User: The target is a PaaI family thioesterase from Micrococcus.

Target sequence: RAPPPAVTAAVAPGARFAPKPELANPSGAVHGGAMTLRAVVAAQAAMPDRELYDVQAVRVVFTRPGHGEMVALTRVRHAGRSLRLVDVDLVPVGEDGAPIAEKPMVQVQVTFRAAR

Starting nanobody (both chains numbered sequentially): QVQLVESGGGVVQTGDSLMLSCTVSGHIFNNFGKGWFRQTPRKQREFVAAINAFGEAIIYGNSVKGRFTVSRDNAKNMVYLRMNSLKPEDTAVYFCAVSPYYNYVSRKEEFYEYWGQGTQVTVSS

In silico complex, binder last:
């Protein structure tokens, strides 16, 4: 029997979600607004001091229709005192639960500005 | 600037254990994911292990799974690699690396932006 395939990636449990059926059209594609909101939530969760910052801007690019279970891959691009830039890619998962990072469905950049 | 320093390398015998440590300067990255890679003179750099910001996602390279354990202590800004049942094939320079991704770990080198200088581990037969 062939050896099991090597594990290439893993995500924290809080990074994945399965959208509710009512957030999808009849073909199963999830509405862009729902994906955007989930990505913003993921960006906020990546900031341990998020209460000190307000969301100033959200930039969204829809690259593929969203179906099924998704993972929010969250990258902090810049973390200064007055501004934070956090990128979130919503990606599908493969059969082993690993994210397919090269096939984003939505790419979101969230700009946070210091509340004080 | 982010600086990563590995420590704990040395010369040991087949079957021994070692623990490597990785410290990170620059507090912005103390909650970020870390990876361990190793390099021998004859081979491309090989993935060893990775752990995300809070230890919720962990992966190992196939050659070390079951023998090596990665862990972290965020209060001390430390990531550890405990290496048990060492073999001559584990001889390499071991590098710690940091990823800007918060909730995701990968074996792919392009997900790591900052790298340490490495620490030598030599396992004698």
């Amino acid at each position: 029997r062939a050896p099991p395939p090597a594990v290439t990636a893993a995500v924290a449990p809080g990074a994945r979600f399965a959208p509710k059926p009512e957030l999808a059209n009849p073909s199963g594609a999830v509405h862009g607004g729902a994906m955007t909101l989930r990505a913003v939530v993921a960006a906020q969760a990546a900031m341990p001091d998020r209460e000190l910052y307000d969301v100033q801007a959200v930039r969204v690019v829809f690259t593929r229709p969203g179906h099924g279970e998704m993972v929010a891959l969250t990258r902090v691009r810049h973390a200064g005192r007055s501004l934070r830039l956090v990128d979130v890619d919503l990606v599908p998962v493969g059969e082993d639960g690993a994210p397919i990072a090269e096939k984003p469905m939505v790419q979101v950049q969230v700009t946070f500005r210091a509340a004080r | 600037q982010v600086q990563l320093v590995e420590s704990g390398g040395g010369v040991v015998q087949t079957g021994d254990s070692l623990m490597l440590s990785c410290t990170v300067s620059g507090h912005i990255f103390n909650n970020f994911g870390k990876g361990w890679f190793r390099q021998t003179p004859r081979k491309q750099r090989e993935f060893v292990a990775a752990i995300n910001a809070f230890g919720e996602a962990i992966i190992y390279g196939n050659s070390v799974k079951g023998r090596f354990t990665v862990s972290r202590d965020n209060a001390k800004n430390m990531v550890y690699l405990r290496m048990n049942s060492l073999k001559p094939e584990d001889t390499a320079v071991y590098f710690c690396a940091v990823s800007p991704y918060y909730n995701y770990v990968s074996r792919k080198e392009e997900f790591y932006e900052y790298w340490g200088q490495g620490t030598q581990v030599t396992v004698s037969s």

Every structure here, and every gain, loss or tie, is computed rather than measured.

What does Phe32→Trp/Glu56→Phe/Ala57→Met do to the nanobody? Phe32, in CDR1, touches target Val76. In CDR2, Glu56 meets target Ala12, and Ala57 meets Ala10 and Val11.

Advisor: It is predicted to be harmful, so the starting sequence remains the working design. No reliable pose emerges. All three side chains grow, so crowding is plausible.

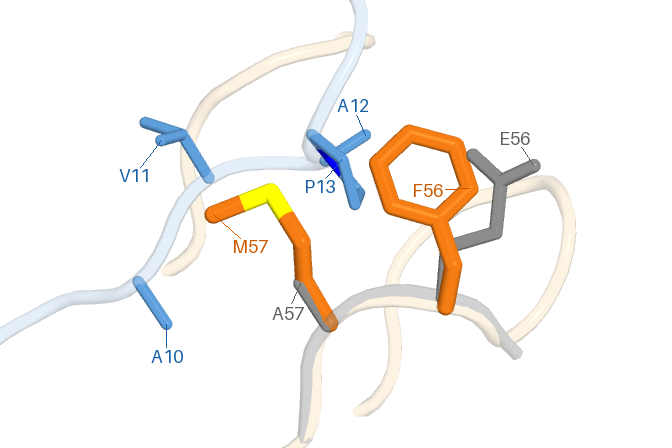
Ala57→Met and Glu56→Phe, overlaid on the earlier pose near target Ala10 to Pro13, with old side chains gray, new ones orange and target residues blue. Each close-up shows one of several predicted models, with close polar atoms joined by dashes; only those that persist from model to model count as bonds in the text.

User: And Ala57→Gly/Pro100→Glu? Besides Ala57's contacts, this involves CDR3, where Pro100 rests on target Arg75 and hydrogen-bonds to Val76, backbone to backbone.

Advisor: By the model, this candidate is less likely to bind, and its placement is uncertain. Both swaps add flexibility, which may loosen the loops.

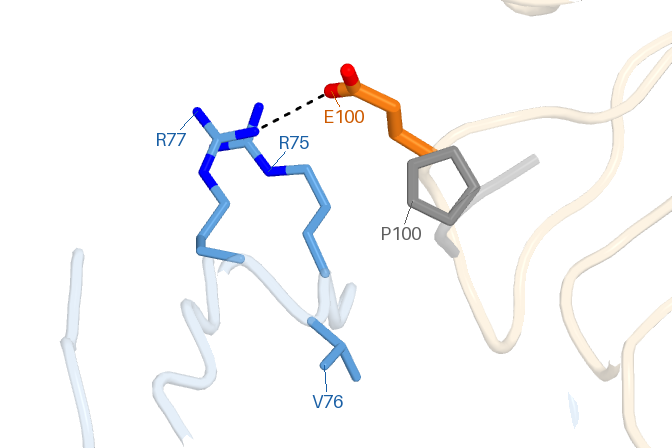
Pro100→Glu beside target Arg75, Val76 and Arg77.

User: What about Pro100→Asn/Tyr102→Val? Tyr102, also in CDR3, touches target Ala46 and pairs backbones with Thr74.

Advisor: The pair is predicted to be very helpful and becomes the working design. Both positions keep their contacts, and Asn100 adds a hydrogen bond to target Val76's backbone. Binder Phe29 gains target Met47, Pro48 and Val76, while binder Glu113 loses its salt bridge to Arg75. Valine favors extended backbones and may suit pairing with this strand, though neither swap is tested alone.

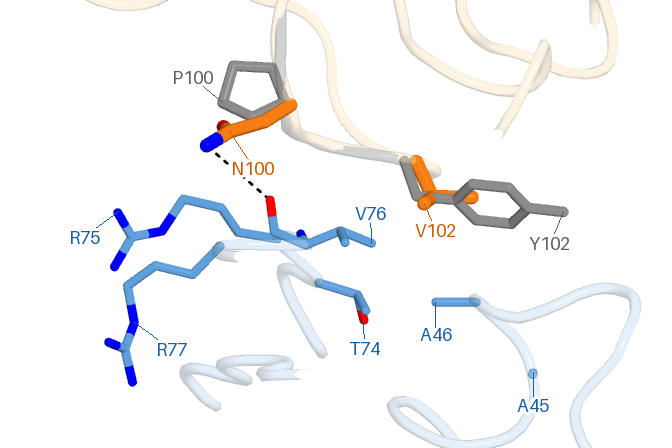
Tyr102→Val and Pro100→Asn near target Ala46 and Thr74 to Arg77.

User: Tyr101→Arg/Tyr104→Leu? Tyr101 lies along target Leu73, Thr74 and Arg75, and Tyr104 sits among Ala9, Val11, Leu73 and Pro99.

Advisor: The model finds binding far less likely and gives no dependable pose. Arginine could repel target Arg75, and leucine may cover the nonpolar patch less fully than a ring.

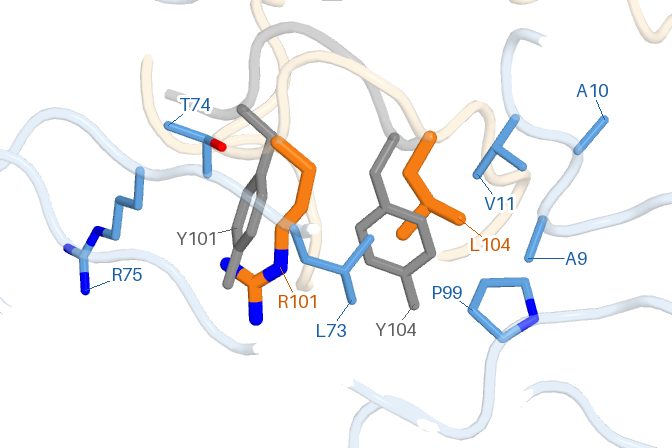
Tyr104→Leu and Tyr101→Arg near target Val11, Leu73, Arg75 and Pro99.

User: How does Ala57→Tyr/Asn103→Val fare? Ala57 still touches target Ala10 and Val11. Asn103 hydrogen-bonds to target Ala12, Ala72 and Thr74, and rests on Ala15.

Advisor: It is predicted to be very harmful, with no trustworthy pose. Valine's side chain cannot hydrogen-bond, and tyrosine may be too bulky at 57.

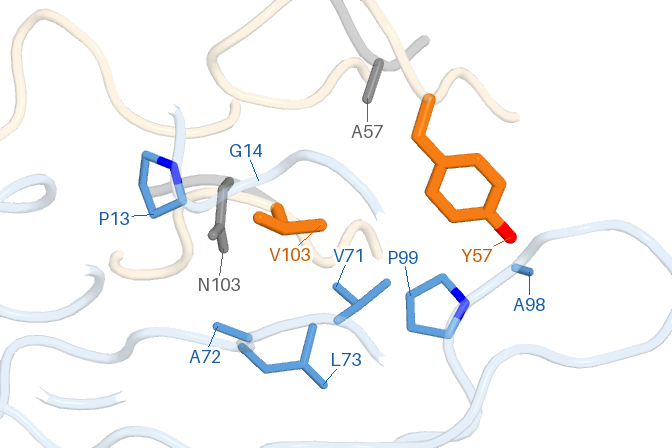
Asn103→Val and Ala57→Tyr, with target Pro13, Ala72, Leu73 and Pro99.

User: Asn103→Ser/Ser106→Thr/Arg107→Tyr? Further along CDR3 from Asn103, Ser106 grazes target Thr8 and Ala9, while Arg107 touches Thr8 and bonds to the Val7 and Thr8 backbones.

Advisor: Binding becomes less likely, by the model. Thr106 bonds to target Thr8, and Tyr107 lies against Pro4, Pro5 and Thr8. Ser103, however, keeps only the backbone bond to Ala12, probably being too short to reach the strand.

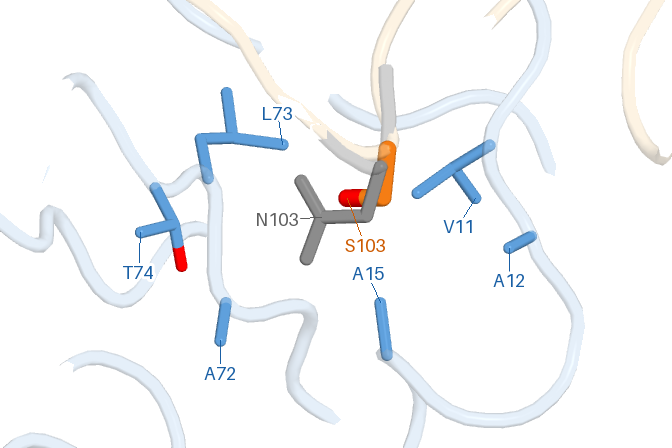
Asn103→Ser among target Ala12, Ala15, Ala72 and Thr74.

User: And Phe32→Lys/Arg107→Pro, replacing the ring on target Val76 and the arginine on Val7 and Thr8?

Advisor: This is predicted to be helpful and is carried forward. Lys32 only brushes target Val76, and Pro107 trades hydrogen bonds for packing against Val7 and Ala9. In the binder's framework, Phe47 reaches Val7 and Asn62 bonds to Pro5's backbone. Proline may stiffen CDR3 against this nonpolar loop, though Lys32 could also contribute.

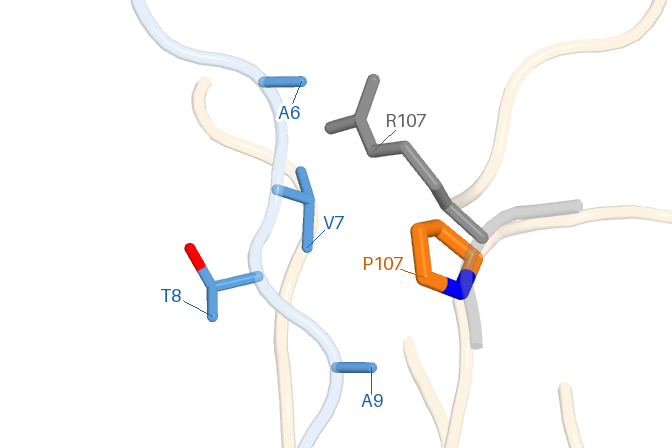
Arg107→Pro beside target Ala6 to Ala9.

User: Asn31→Ala/Tyr101→Asp/Ser106→Val? Asn31, in CDR1, bonds to target Ala46's backbone and touches Pro48. Tyr101 covers target Leu73 and Arg75, and Ser106 skims Ala9.

Advisor: The model rates this far less likely to bind and cannot place it reliably. Losing the ring over target Leu73 is one possible cause.

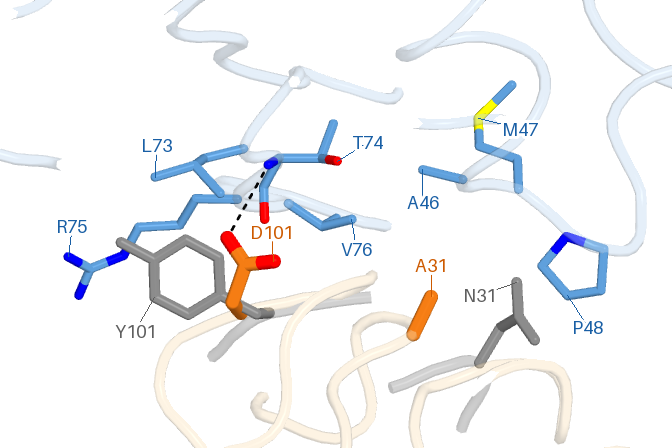
Tyr101→Asp and Asn31→Ala near target Ala46, Pro48, Leu73 and Arg75.

User: What of Lys32→Tyr/Asn103→Asp? Lys32 hardly reaches target Val76, and Asn103 bonds to the Ala72 and Thr74 backbones.

Advisor: Together they are predicted to be very harmful. Tyr32 settles against target Val76, but Asp103 bonds only to Ala12's backbone. Aspartate has asparagine's shape without its hydrogen-bond donor, so it probably cannot satisfy the strand's carbonyls.

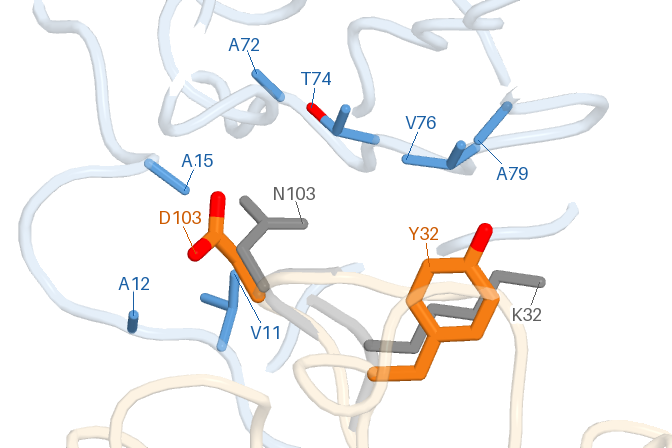
Asn103→Asp and Lys32→Tyr near target Ala12, Ala72, Thr74 and Val76.

User: Ala57→Pro/Asn100→Thr/Asn103→Leu? Ala57 now touches target Val11, Asn100 touches Arg75, and Asn103 holds Ala72 and Thr74.

Advisor: This candidate is much less likely to bind, by the model. Pro57 spans target Ala10 to Ala12, Thr100 stays on Arg75, and Leu103 nestles among Ala12, Ala15, Ala42, Ala45 and Thr74. The added packing apparently cannot replace asparagine's bonds to the strand.

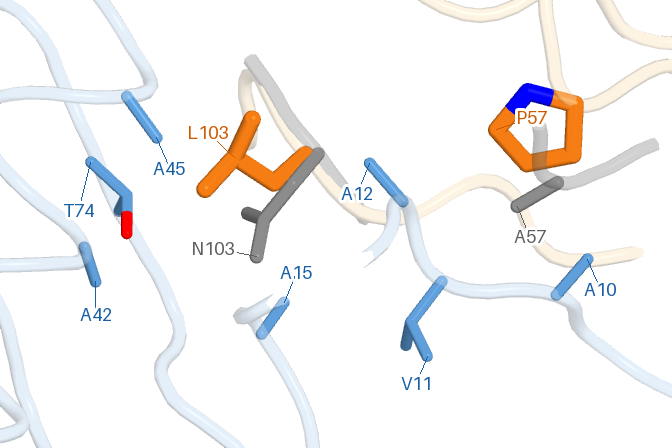
Asn103→Leu and Ala57→Pro among target Val11, Ala12, Ala15, Ala42, Ala45 and Thr74.

User: Phe29→Glu/Pro107→Tyr? Phe29, in CDR1, touches target Met47, Val76, Ala79 and Arg84, and Pro107 touches Val7 and Ala9.

Advisor: These swaps are predicted to be harmless but bring no gain, so the working design stays. Glu29 makes no lasting contact, while Tyr107 rests on target Thr8 and bonds to its backbone. Binder Ile28 moves onto Val76, perhaps compensating for the lost ring.

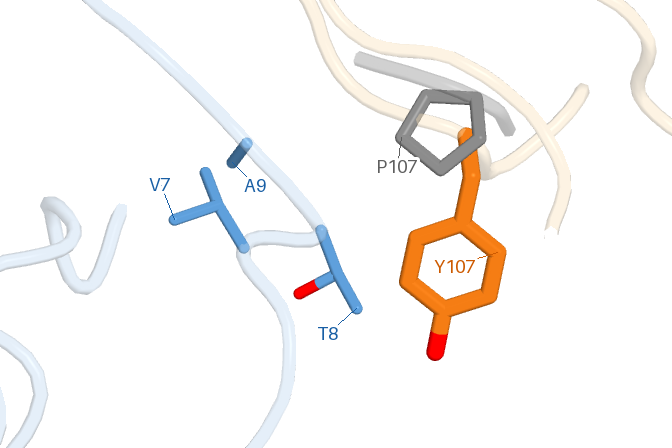
Pro107→Tyr beside target Val7, Thr8 and Ala9.

User: And Asn31→Tyr/Ser106→Phe? Asn31 meets target Ala46 and Pro48, while Ser106 barely reaches Ala9.

Advisor: The predicted effect is harmful. Tyr31 lies on target Val76 and Ala79 and bonds to Arg84, and Phe106 reaches Leu73 and Pro99. The pose shifts, and binder Phe47, Glu56 and Ala57 lose contacts with target Val7, Ala12 and Val11, which may outweigh the gains.

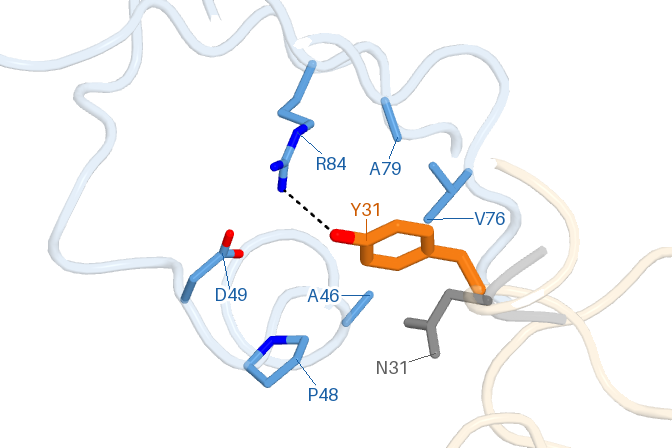
Asn31→Tyr near target Val76, Ala79 and Arg84, with the old binder overlaid on the new pose.

User: Asn31→Thr/Tyr104→Ser? Asn31 is as before, and Tyr104 contacts target Ala9, Val11, Leu73, Pro99 and Ala101.

Advisor: By the model, binding is far less likely. Thr31 only grazes target Ala46, Pro48 and Val76, and Ser104 retains just Val11. Serine probably leaves the nonpolar patch unfilled.

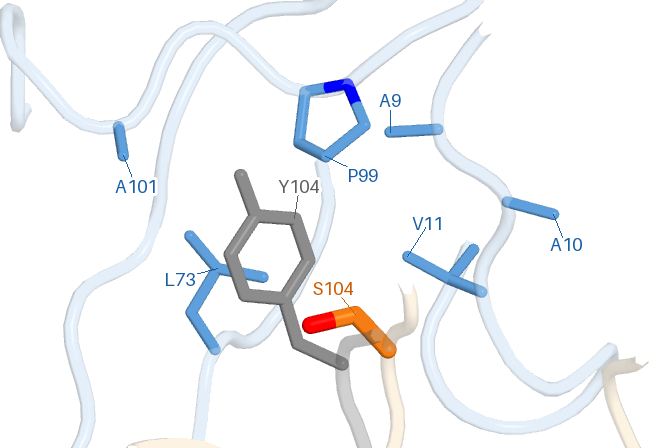
Tyr104→Ser among target Ala9, Val11, Leu73, Pro99 and Ala101.

User: Asn31→Phe/Asn100→Pro/Phe111→His? Asn31 still meets target Ala46 and Pro48, Asn100 touches Arg75, and Phe111, in CDR3, has no stable contact.

Advisor: The combination is predicted to be helpful and becomes the working design. Phe31 lies against target Met47, Val76 and Ala79, Pro100 stays on Arg75, and His111 hydrogen-bonds to Glu102. Nonpolar packing and the new bond may both help. Restoring Pro100 also suggests that Val102 drives the earlier gain.

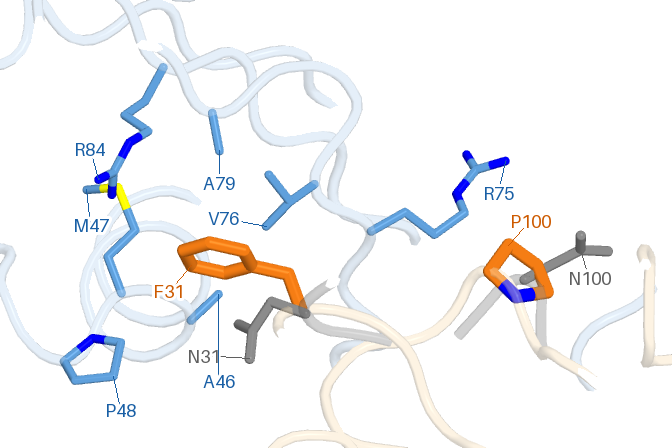
Asn31→Phe and Asn100→Pro near target Met47, Arg75, Val76 and Ala79, with the old binder overlaid on the new pose.

User: Glu56→Leu/Tyr101→Glu? Glu56 touches target Ala12, and Tyr101 covers Leu73 and Arg75.

Advisor: This one is less likely to bind, by the model. Leu56 just brushes target Ala12 and Pro13. Glu101 forms a salt bridge with Arg75 but leaves Leu73, and binder Asn103 and His111 lose bonds to target Thr74 and Glu102. Charge pairing seems a poor substitute for the ring.

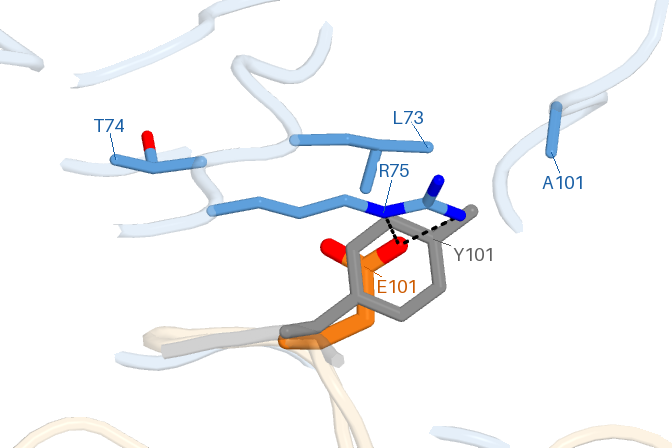
Tyr101→Glu near target Leu73, Thr74 and Arg75.

User: Ile59→Arg/Pro100→Asn/Tyr104→Ser? Ile59, in CDR2, touches target Val7, Pro100 touches Arg75, and Tyr104 covers Ala9, Val11, Leu73 and Pro99.

Advisor: It is predicted to be very harmful. Arg59 moves to target Ala6, Asn100 skims Thr74 and Arg75, and Ser104 barely meets Ala10, Val11 and Leu73. Since Asn100 is tolerated earlier, the likelier cause is lost nonpolar packing at 104, and perhaps at 59.

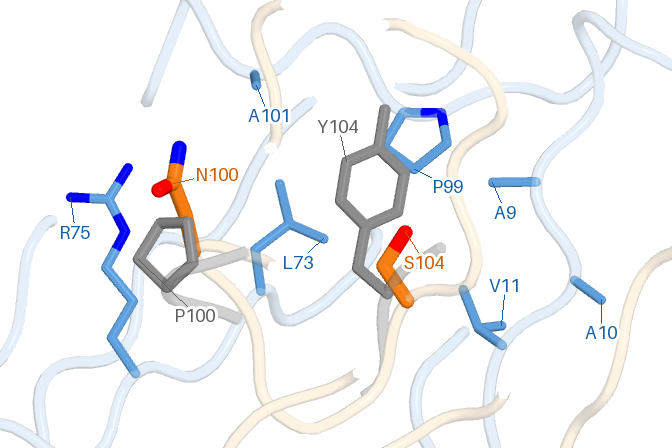
Tyr104→Ser and Pro100→Asn near target Val11, Leu73, Arg75 and Pro99.

User: Which design is best overall, and what does this target want?

Advisor: The best carries Asn31→Phe/Phe32→Lys/Tyr102→Val/Arg107→Pro/Phe111→His. By the model, it is far more likely to bind than the start, and its interface is predicted with confidence.

Final sequence: QVQLVESGGGVVQTGDSLMLSCTVSGHIFNFKGKGWFRQTPRKQREFVAAINAFGEAIIYGNSVKGRFTVSRDNAKNMVYLRMNSLKPEDTAVYFCAVSPYVNYVSPKEEHYEYWGQGTQVTVSS

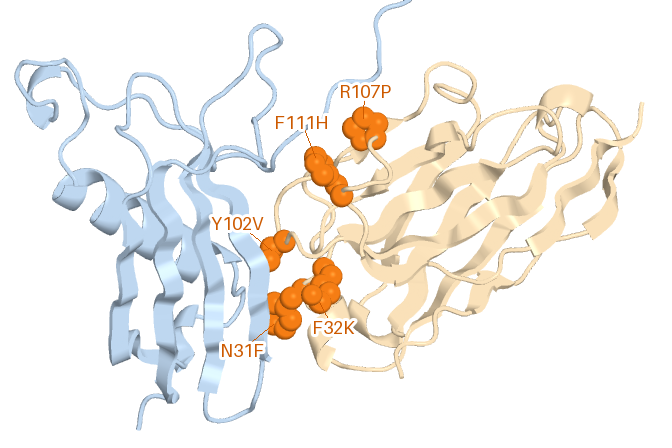
The final complex, with the target pale blue, the binder pale orange and side chains that differ from the start as orange spheres.

The predictions favor a CDR3 that forms backbone bonds with both the target's strand at Thr74 and its loop at Ala10 and Ala12. Binder positions 101 to 105 carry this interface: tyrosine at 101 over target Leu73 and Arg75, compact valine at 102, asparagine at 103 bonding to Ala72 and Thr74, tyrosine at 104 on the patch around Val11 and Pro99, and valine at 105 against Ala10.

Around that core, they favor binder Phe31 on target Met47, Val76 and Ala79, Ile59 and Pro107 on Val7, and His111 beside Glu102. Positions 29, 100 and 107 appear more forgiving.

They disfavor charge at 101, smaller side chains at 104, and replacing Asn103 or Ala57, even when new contacts appear. Because the swaps always come in groups, each single-position preference remains an inference.